# Minibinder variants against an Actinomycetes acetyltransferase

The target is an acetyltransferase from Actinomycetes.

Target sequence: MTVTLREITDDNRAAVLALRTTPDQERFVTSVEDSLDEAADHPEGNPWYRAVYDDDDPVGFVMLSWDVAPRPPDINGPWFLWKLLVDHRSQGRGYGREVVRQVVEIVREHGGTELLTSHVPGDGSPAGFYARLGFVPRGDLDPEGEIILRLLVWR

Starting binder sequence: MKKAVKTIILKNKNGEEKTYKMFIVEEDGFVYVIIKDENGELVMAAIGPPPDDEELEEMQQRVLEDLKEYYRANGDEVEEFEEKVEEVE

Backbone model:
Amino acid sequence: MTVTLREITDDNRAAVLALRTTPDQERFVTSVEDSLDEAADHPEGNPWYRAVYDDDDPVGFVMLSWDVAPRPPDINGPWFLWKLLVDHRSQGRGYGREVVRQVVEIVREHGGTELLTSHVPGDGSPAGFYARLGFVPRGDLDPEGEIILRLLVWR
Amino acid sequence: MKKAVKTIILKNKNGEEKTYKMFIVEEDGFVYVIIKDENGELVMAAIGPPPDDEELEEMQQRVLEDLKEYYRANGDEVEEFEEKVEEVE
Repeated sequence: MTVTLREITDDNRAAVLALRTTPDQERFVTSVEDSLDEAADHPEGNPWYRAVYDDDDPVGFVMLSWDVAPRPPDINGPWFLWKLLVDHRSQGRGYGREVVRQVVEIVREHGGTELLTSHVPGDGSPAGFYARLGFVPRGDLDPEGEIILRLLVWR
Repeated sequence: MKKAVKTIILKNKNGEEKTYKMFIVEEDGFVYVIIKDENGELVMAAIGPPPDDEELEEMQQRVLEDLKEYYRANGDEVEEFEEKVEEVE
């Protein structure tokens, strides 16, 4: 497995937009198209996003809020894992874990001391996935009711 | 199979205690310093590349300080802090 994070270009856009979760995951995981729309609508979040590849195969999508001064309650920053999607046919192969590992390295390399994320509460949520990666509830919710999680990053 | 490296006891002014256990876990080329509560629930974690002994001690201290803040955020003042080093097998 050789996971790389690649820019979305005209050449790969259609393949990346075709990545999807199962229907029962859709309340927890934003589609690629909706994520890109959200990035365009919220420049204050300083979105940074990439297609996730295994060798030459697109398998997922990741978006960060990149080094944004915290402005609660809307911006929890500075390093926020904003979107993470792994195509349903590619799940269970460690891609999500490897993407988070690479994001932690990005945060470390830029002097960050924590990585935040959030998820919709409920049965079938990604809470177990994040817990296995060391994310811990910060103890609060964002304005939309998502549970905010935190992972401390050591330099 | 993990073994705790420390037991941490926090007391408030009413004499109420909470006990936590610290673990050091290596996974996927990273090292975690984690804290679990009495129920085994994860309450604190820090991740980084494999540290030397001094760096590992610093990671542990970072996590301990954040545990104290976690404890205070639940409405309790830290009146007493006790740390017991555990045998590692």

All structures and binding effects described here are computed, and however plausible, none has been measured.

## F30H and A46K

Here F30H and A46K are examined. In the starting binder, Phe30 rests against target Arg101 and Glu105, and Ala46 against target Leu152, both from β-strands. Predicted binding is greatly diminished, and the starting sequence remains the working design. The variant has no reliable placement on the target. A charged lysine beside leucine may be unfavorable, as may a smaller, more polar ring at position 30.

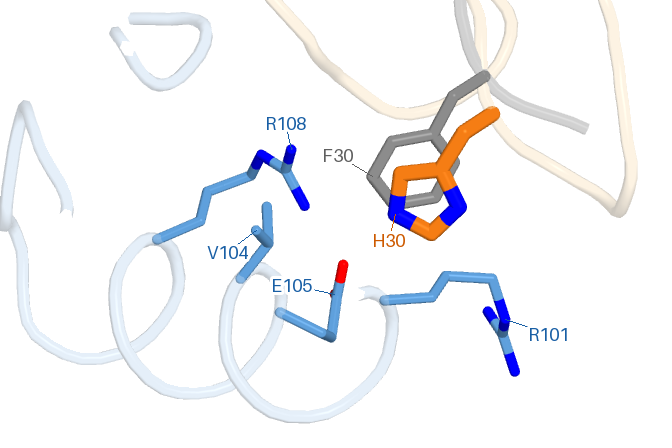
F30H near target Arg101, Val104, Glu105 and Arg108, with the old side chain gray, the new one orange and target residues blue. These views use one predicted model apiece and draw its polar contacts as dashes; a bond that most other predictions lack is treated as absent in the text.

## G48R and D66A

Binder strand residue Gly48 grazes target Trp154, while helix residue Asp66 lies against target Leu152. Once G48R and D66A are made, the modelled interaction is severely undermined, and both are discarded. No dependable complex emerges. Arginine may be too large for the glycine site, and it brings positive charge toward an arginine-rich surface.

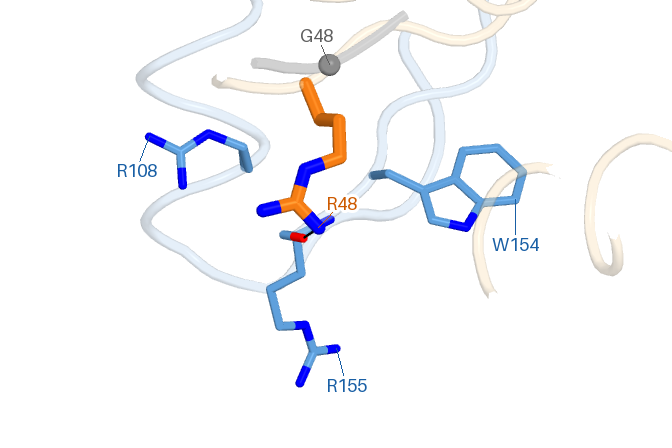
G48R with target Arg108, Trp154 and Arg155.

## A45L and E58F

Binder Ala45 contacts target Gly134 and forms a backbone hydrogen bond with target Leu152, and Glu58, in the binder helix, touches target Trp154. Together, A45L and E58F appear to impair predicted binding heavily and are not kept. The binding mode becomes uncertain. Leucine could crowd the paired strands, although the phenylalanine may also be responsible.

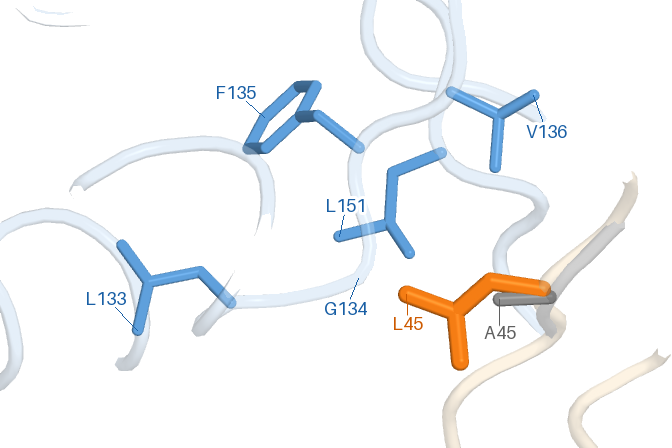
A45L, overlaid on the earlier design's pose, with target Leu133, Gly134, Phe135, Val136 and Leu151.

## F30W and M59F

Binder Phe30 lies on target Arg101 and Glu105, and helix residue Met59 on target Trp154. The binder with F30W and M59F is predicted to outbind the working design and takes its place.

Trp30 retains the phenylalanine's contacts and extends to target Val104 and Arg108, while Phe59 stays against Trp154. Binder Ile47 and Arg62 lose contact with target Val153 and Leu152, respectively. The larger indole plausibly covers more of the target helix, and phenylalanine offers Trp154 an aromatic partner, but their contributions cannot be separated.

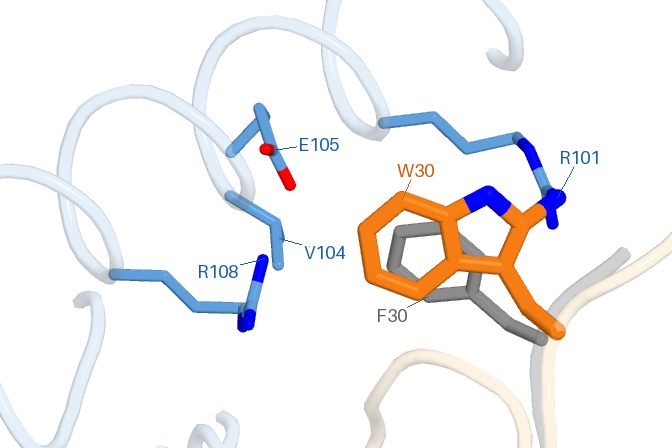
F30W with target Arg101, Val104, Glu105 and Arg108.

## P51M and R62Q

This variant combines P51M and R62Q. Binder loop residue Pro51 has no persistent target contact, and helix residue Arg62 now only brushes target Thr113 and Trp154. Predicted binding is enhanced, and both replacements are carried forward.

Gln62 settles against Trp154, which Met51 touches lightly. Binder Glu55 gains packing and a hydrogen bond with the same tryptophan, and Ile47 recovers target Val153. The gain may reflect fuller enclosure of Trp154, or the removal of a positive charge near the target's arginines.

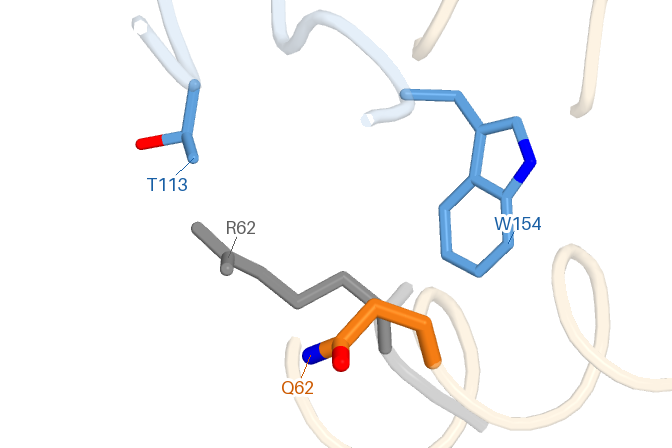
R62Q with target Thr113 and Trp154.

## E27W and F59W

Binder strand residue Glu27 forms a salt bridge with target Arg97, and Phe59 contacts target Trp154. With E27W and F59W in place, the predicted interaction is weakened, so the working design stands.

Trp27 lies against Arg97 and target Leu133, and Trp59 still meets Trp154. Binder Tyr32 gains contact with Leu133 and the Asp28 backbone bonds to target Arg101, but binder Trp30, Ile47 and Pro49 lose target Val104, Val153 and Arg108, respectively. The added bulk may shift the binder without compensating for the lost charge pair.

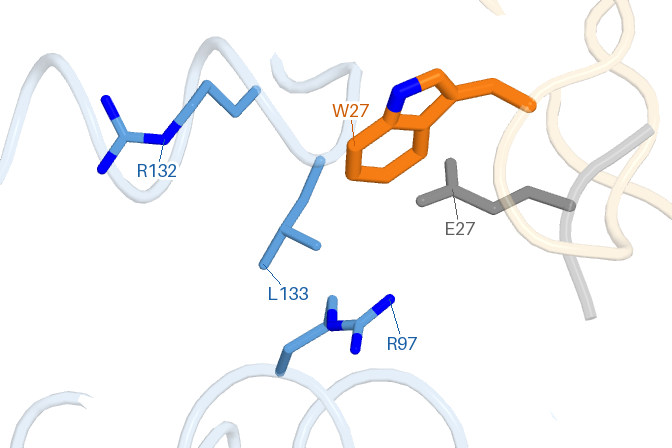
E27W with target Arg97, Arg132 and Leu133.

## A45V and E55F

Binder Ala45 sits by target Gly134 in the strand pairing with Leu152, and helix residue Glu55 packs and hydrogen-bonds with target Trp154. A45V and E55F appear to reduce predicted binding sharply, and neither is adopted. Without a credible bound structure, effects on the strand cannot be distinguished from those of a bulky ring beside Trp154.

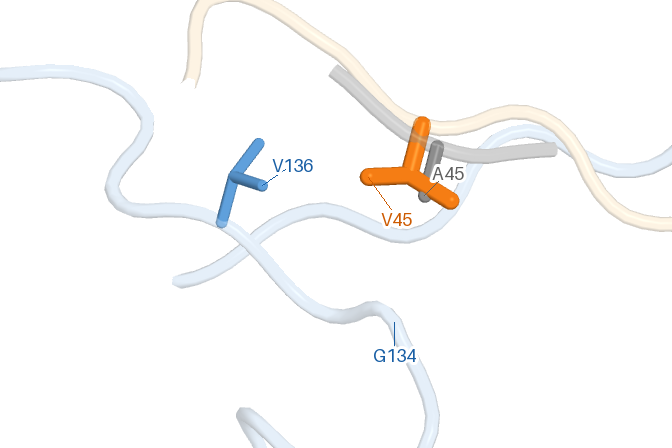
A45V with target Gly134 and Val136.

## E27L and L42E

E27L replaces the binder glutamate paired with target Arg97, and L42E replaces a loop leucine resting on target Val136. The variant is expected to underperform the working design and is set aside.

Both new side chains only skim those partners. Binder Glu55 loses Trp154, although Tyr32 gains packing and a hydrogen bond with target Leu133. Each replacement is a plausible mismatch, since leucine cannot pair with arginine's charge and glutamate is a poor neighbor for valine.

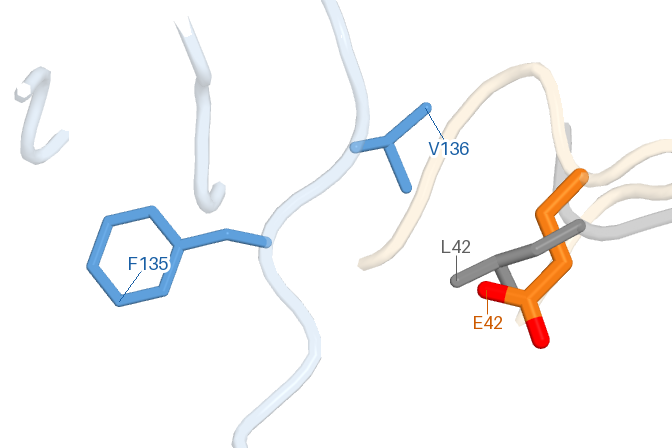
L42E with target Phe135 and Val136.

## I47L and K84F

Here I47L and K84F are examined. Binder Ile47 contacts target Val104, Leu151 and Val153, and its backbone bonds to Leu152 and Trp154. Lys84, on another binder strand, has no lasting target contact. Predicted binding is essentially unaffected, and the working design is retained.

Leu47 keeps the backbone bonds but packs only against Leu151, and Phe84 stays off the interface. Binder Glu27 trades target Arg97 for Arg101, which Asp28 also engages, while Trp30 loses Val104 and Glu55 loses its hydrogen bond. The new salt bridges may offset the reduced packing.

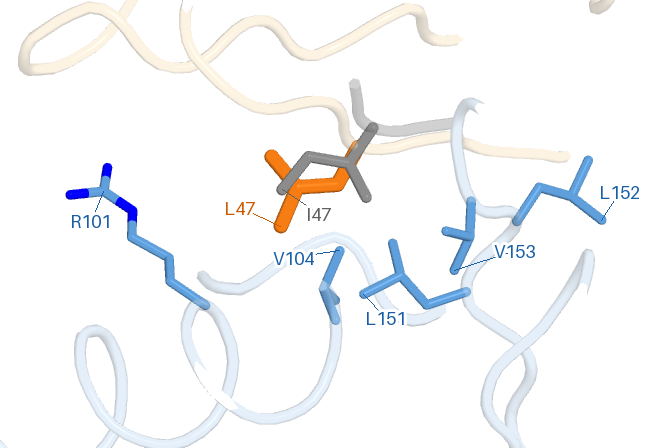
I47L with target Arg101, Val104, Leu151, Leu152 and Val153.

## A45P and E55F

The backbone of binder Ala45 bonds to target Leu152, and the Glu55 side chain to target Trp154. Once A45P and E55F are introduced, the computed interaction is badly undermined, and the pair is rejected. The complex is poorly defined. Proline lacks the amide hydrogen used in strand pairing, but E55F, shared with an earlier weak variant, is also a possible cause.

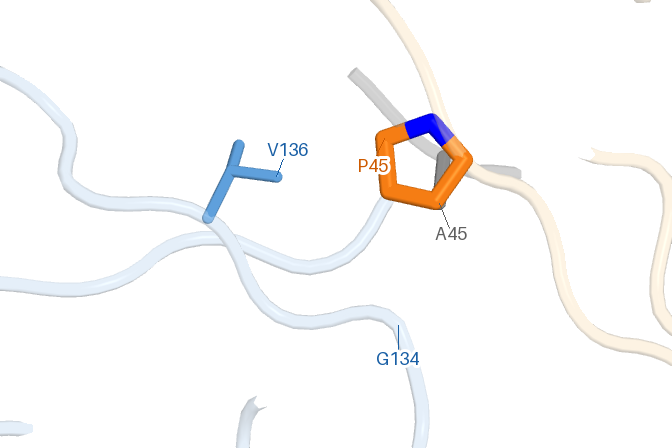
A45P with target Gly134 and Val136.

## D28Y and A46F

Binder loop residue Asp28 makes a salt bridge with target Arg97, and Ala46 touches target Leu152. D28Y with A46F appears to impair modelled binding severely, leaving the working design unchanged. No trustworthy pose is obtained. Tyrosine removes a complementary charge, and phenylalanine, like lysine before it, may exceed the room at position 46.

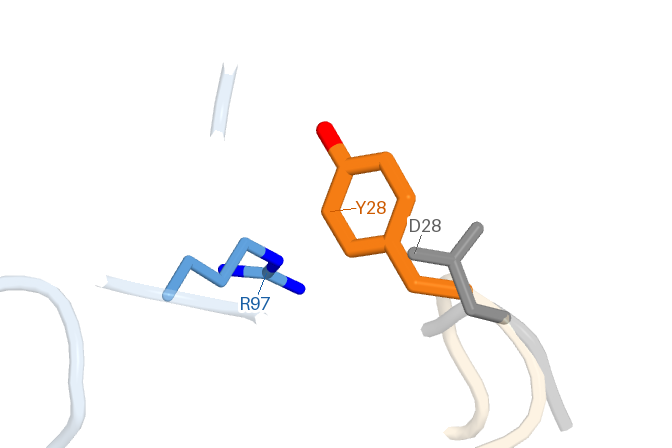
D28Y, overlaid on the earlier design's pose, with target Arg97.

## D28F and I47K

Binder Asp28 pairs with target Arg97, while Ile47 occupies the nonpolar patch of target Val104, Leu151 and Val153. The binder with D28F and I47K is predicted to fall far short of the working design and is dropped. Its position on the target is unresolved. Burying lysine in that patch is probably costly, and the acidic group at position 28 is again absent.

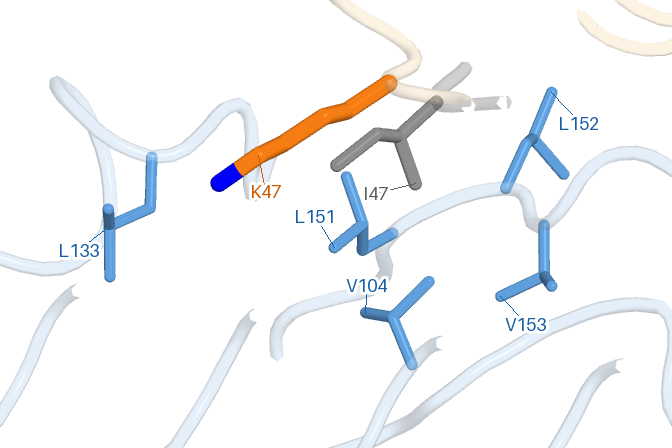
I47K with target Val104, Leu133, Leu151, Leu152 and Val153.

## G48L and F59L

This variant tests G48L and F59L. Binder Gly48 makes marginal contact with target Trp154, and Phe59 packs against it. Predicted binding is greatly diminished, and neither replacement is retained. No convincing complex forms. Nonaromatic methionine was compatible with docking at position 59, so crowding at position 48 seems likelier, consistent with the G48R variant.

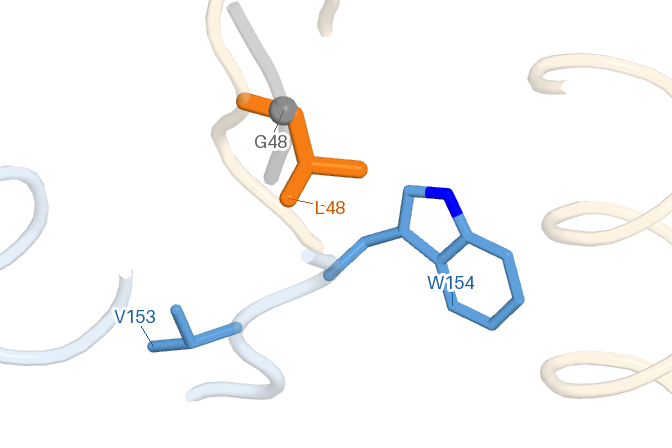
G48L with target Val153 and Trp154.

## A45V and E55I

Binder Ala45 adjoins target Gly134 and Leu152, and Glu55 hydrogen-bonds to target Trp154. Once A45V and E55I are made, the predicted interaction is preserved at about the level of the working design, which stays in place.

Val45 keeps the alanine's contacts and adds target Val136, while Ile55 packs on Trp154 without a hydrogen bond. Binder Gln62 gains a bond to the target Val153 backbone, and Glu27 loses its salt bridge with Arg97. This variant differs from the A45V and E55F variant only at position 55, which implicates phenylalanine in that earlier loss.

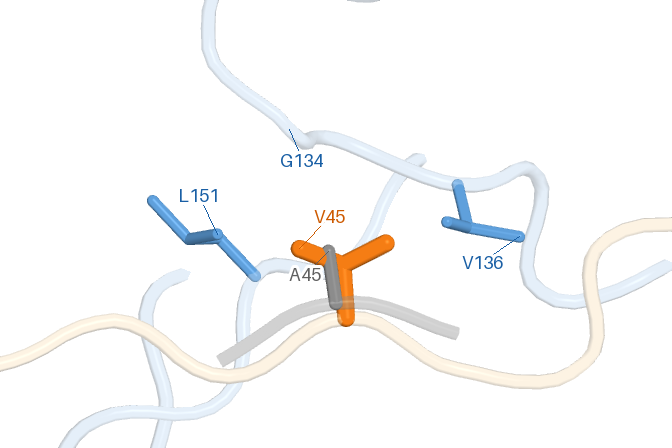
A45V with target Gly134, Val136 and Leu151.

## M44V and Q62L

Binder strand residue Met44 lightly touches target Val136 and Leu152, and Gln62 lies against target Trp154. M44V and Q62L appear to have little effect on predicted binding and are not carried forward.

Val44 and Leu62 reproduce those contacts. Binder Leu42 additionally reaches target Ala131, and Asp66 forms a salt bridge with target Arg150. Packing against Trp154 may matter more at position 62 than a polar group does.

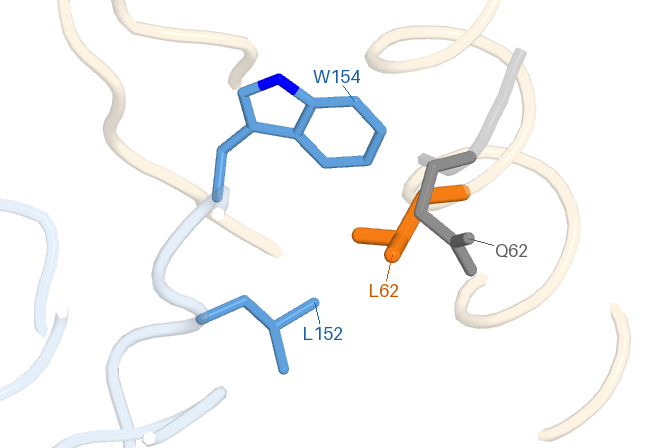
Q62L with target Leu152 and Trp154.

## I34L and D66A

Binder strand residue Ile34 has no regular target contact, and Asp66 now only grazes target Leu152. The binder with I34L and D66A is predicted to outbind the working design and replaces it.

Leu34 remains off the interface, and Ala66 is still marginal. Binder Glu27 and Asp28 gain salt bridges with target Arg101, to which the Glu27 backbone also bonds, while Ile47 loses Val153 and Glu55 its hydrogen bond. Contacts at the replaced positions do not explain the gain. The tolerance of D66A here does point toward G48R in their earlier pairing.

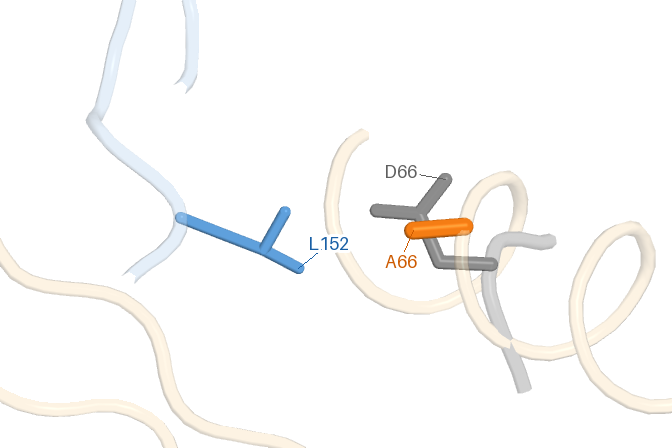
D66A with target Leu152.

## Final design and target preferences

The best design carries F30W, I34L, P51M, M59F, R62Q and D66A. It has a confidently modelled interface and is predicted to bind far better than the starting sequence.

Final binder sequence: MKKAVKTIILKNKNGEEKTYKMFIVEEDGWVYVLIKDENGELVMAAIGPPMDDEELEEFQQQVLEALKEYYRANGDEVEEFEEKVEEVE

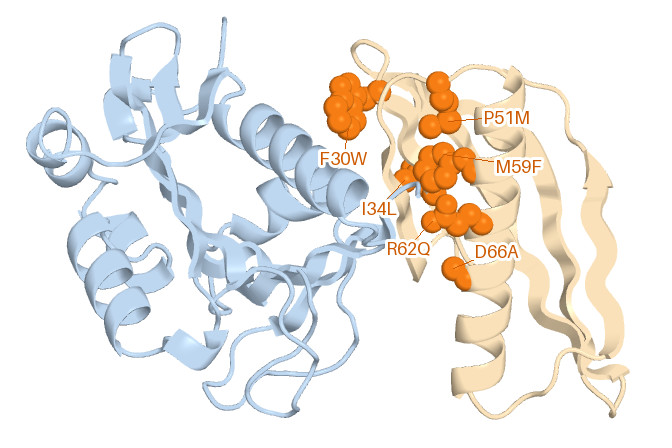
The final complex, with the target pale blue, the binder pale orange and side chains that differ from the start as orange spheres.

The predictions favor a binder strand whose backbone pairs with target Leu152 and Trp154 through positions 45 and 47. Alanine or valine suits position 45, and isoleucine or leucine suits position 47, facing target Leu151. Alanine at 46 and glycine at 48 appear best left small, and a nonpolar residue at 42 matches target Val136.

On the target helix, the models favor a broad aromatic side chain at binder position 30, over Arg101, Val104 and Glu105, with acidic residues at 27 and 28 to pair with Arg97 and Arg101. Target Trp154 is preferably surrounded by binder Met51, Glu55, Glu58, Phe59 and Gln62, with Glu58 also pairing with target Arg155. Isoleucine at 55 and leucine at 62 are tolerated.

The predictions disfavor phenylalanine at 55 and, less certainly because replacements were paired, large side chains at 46 and 48, leucine or proline at 45, charge at 42 or 47, and loss of the acidic groups at 27 and 28.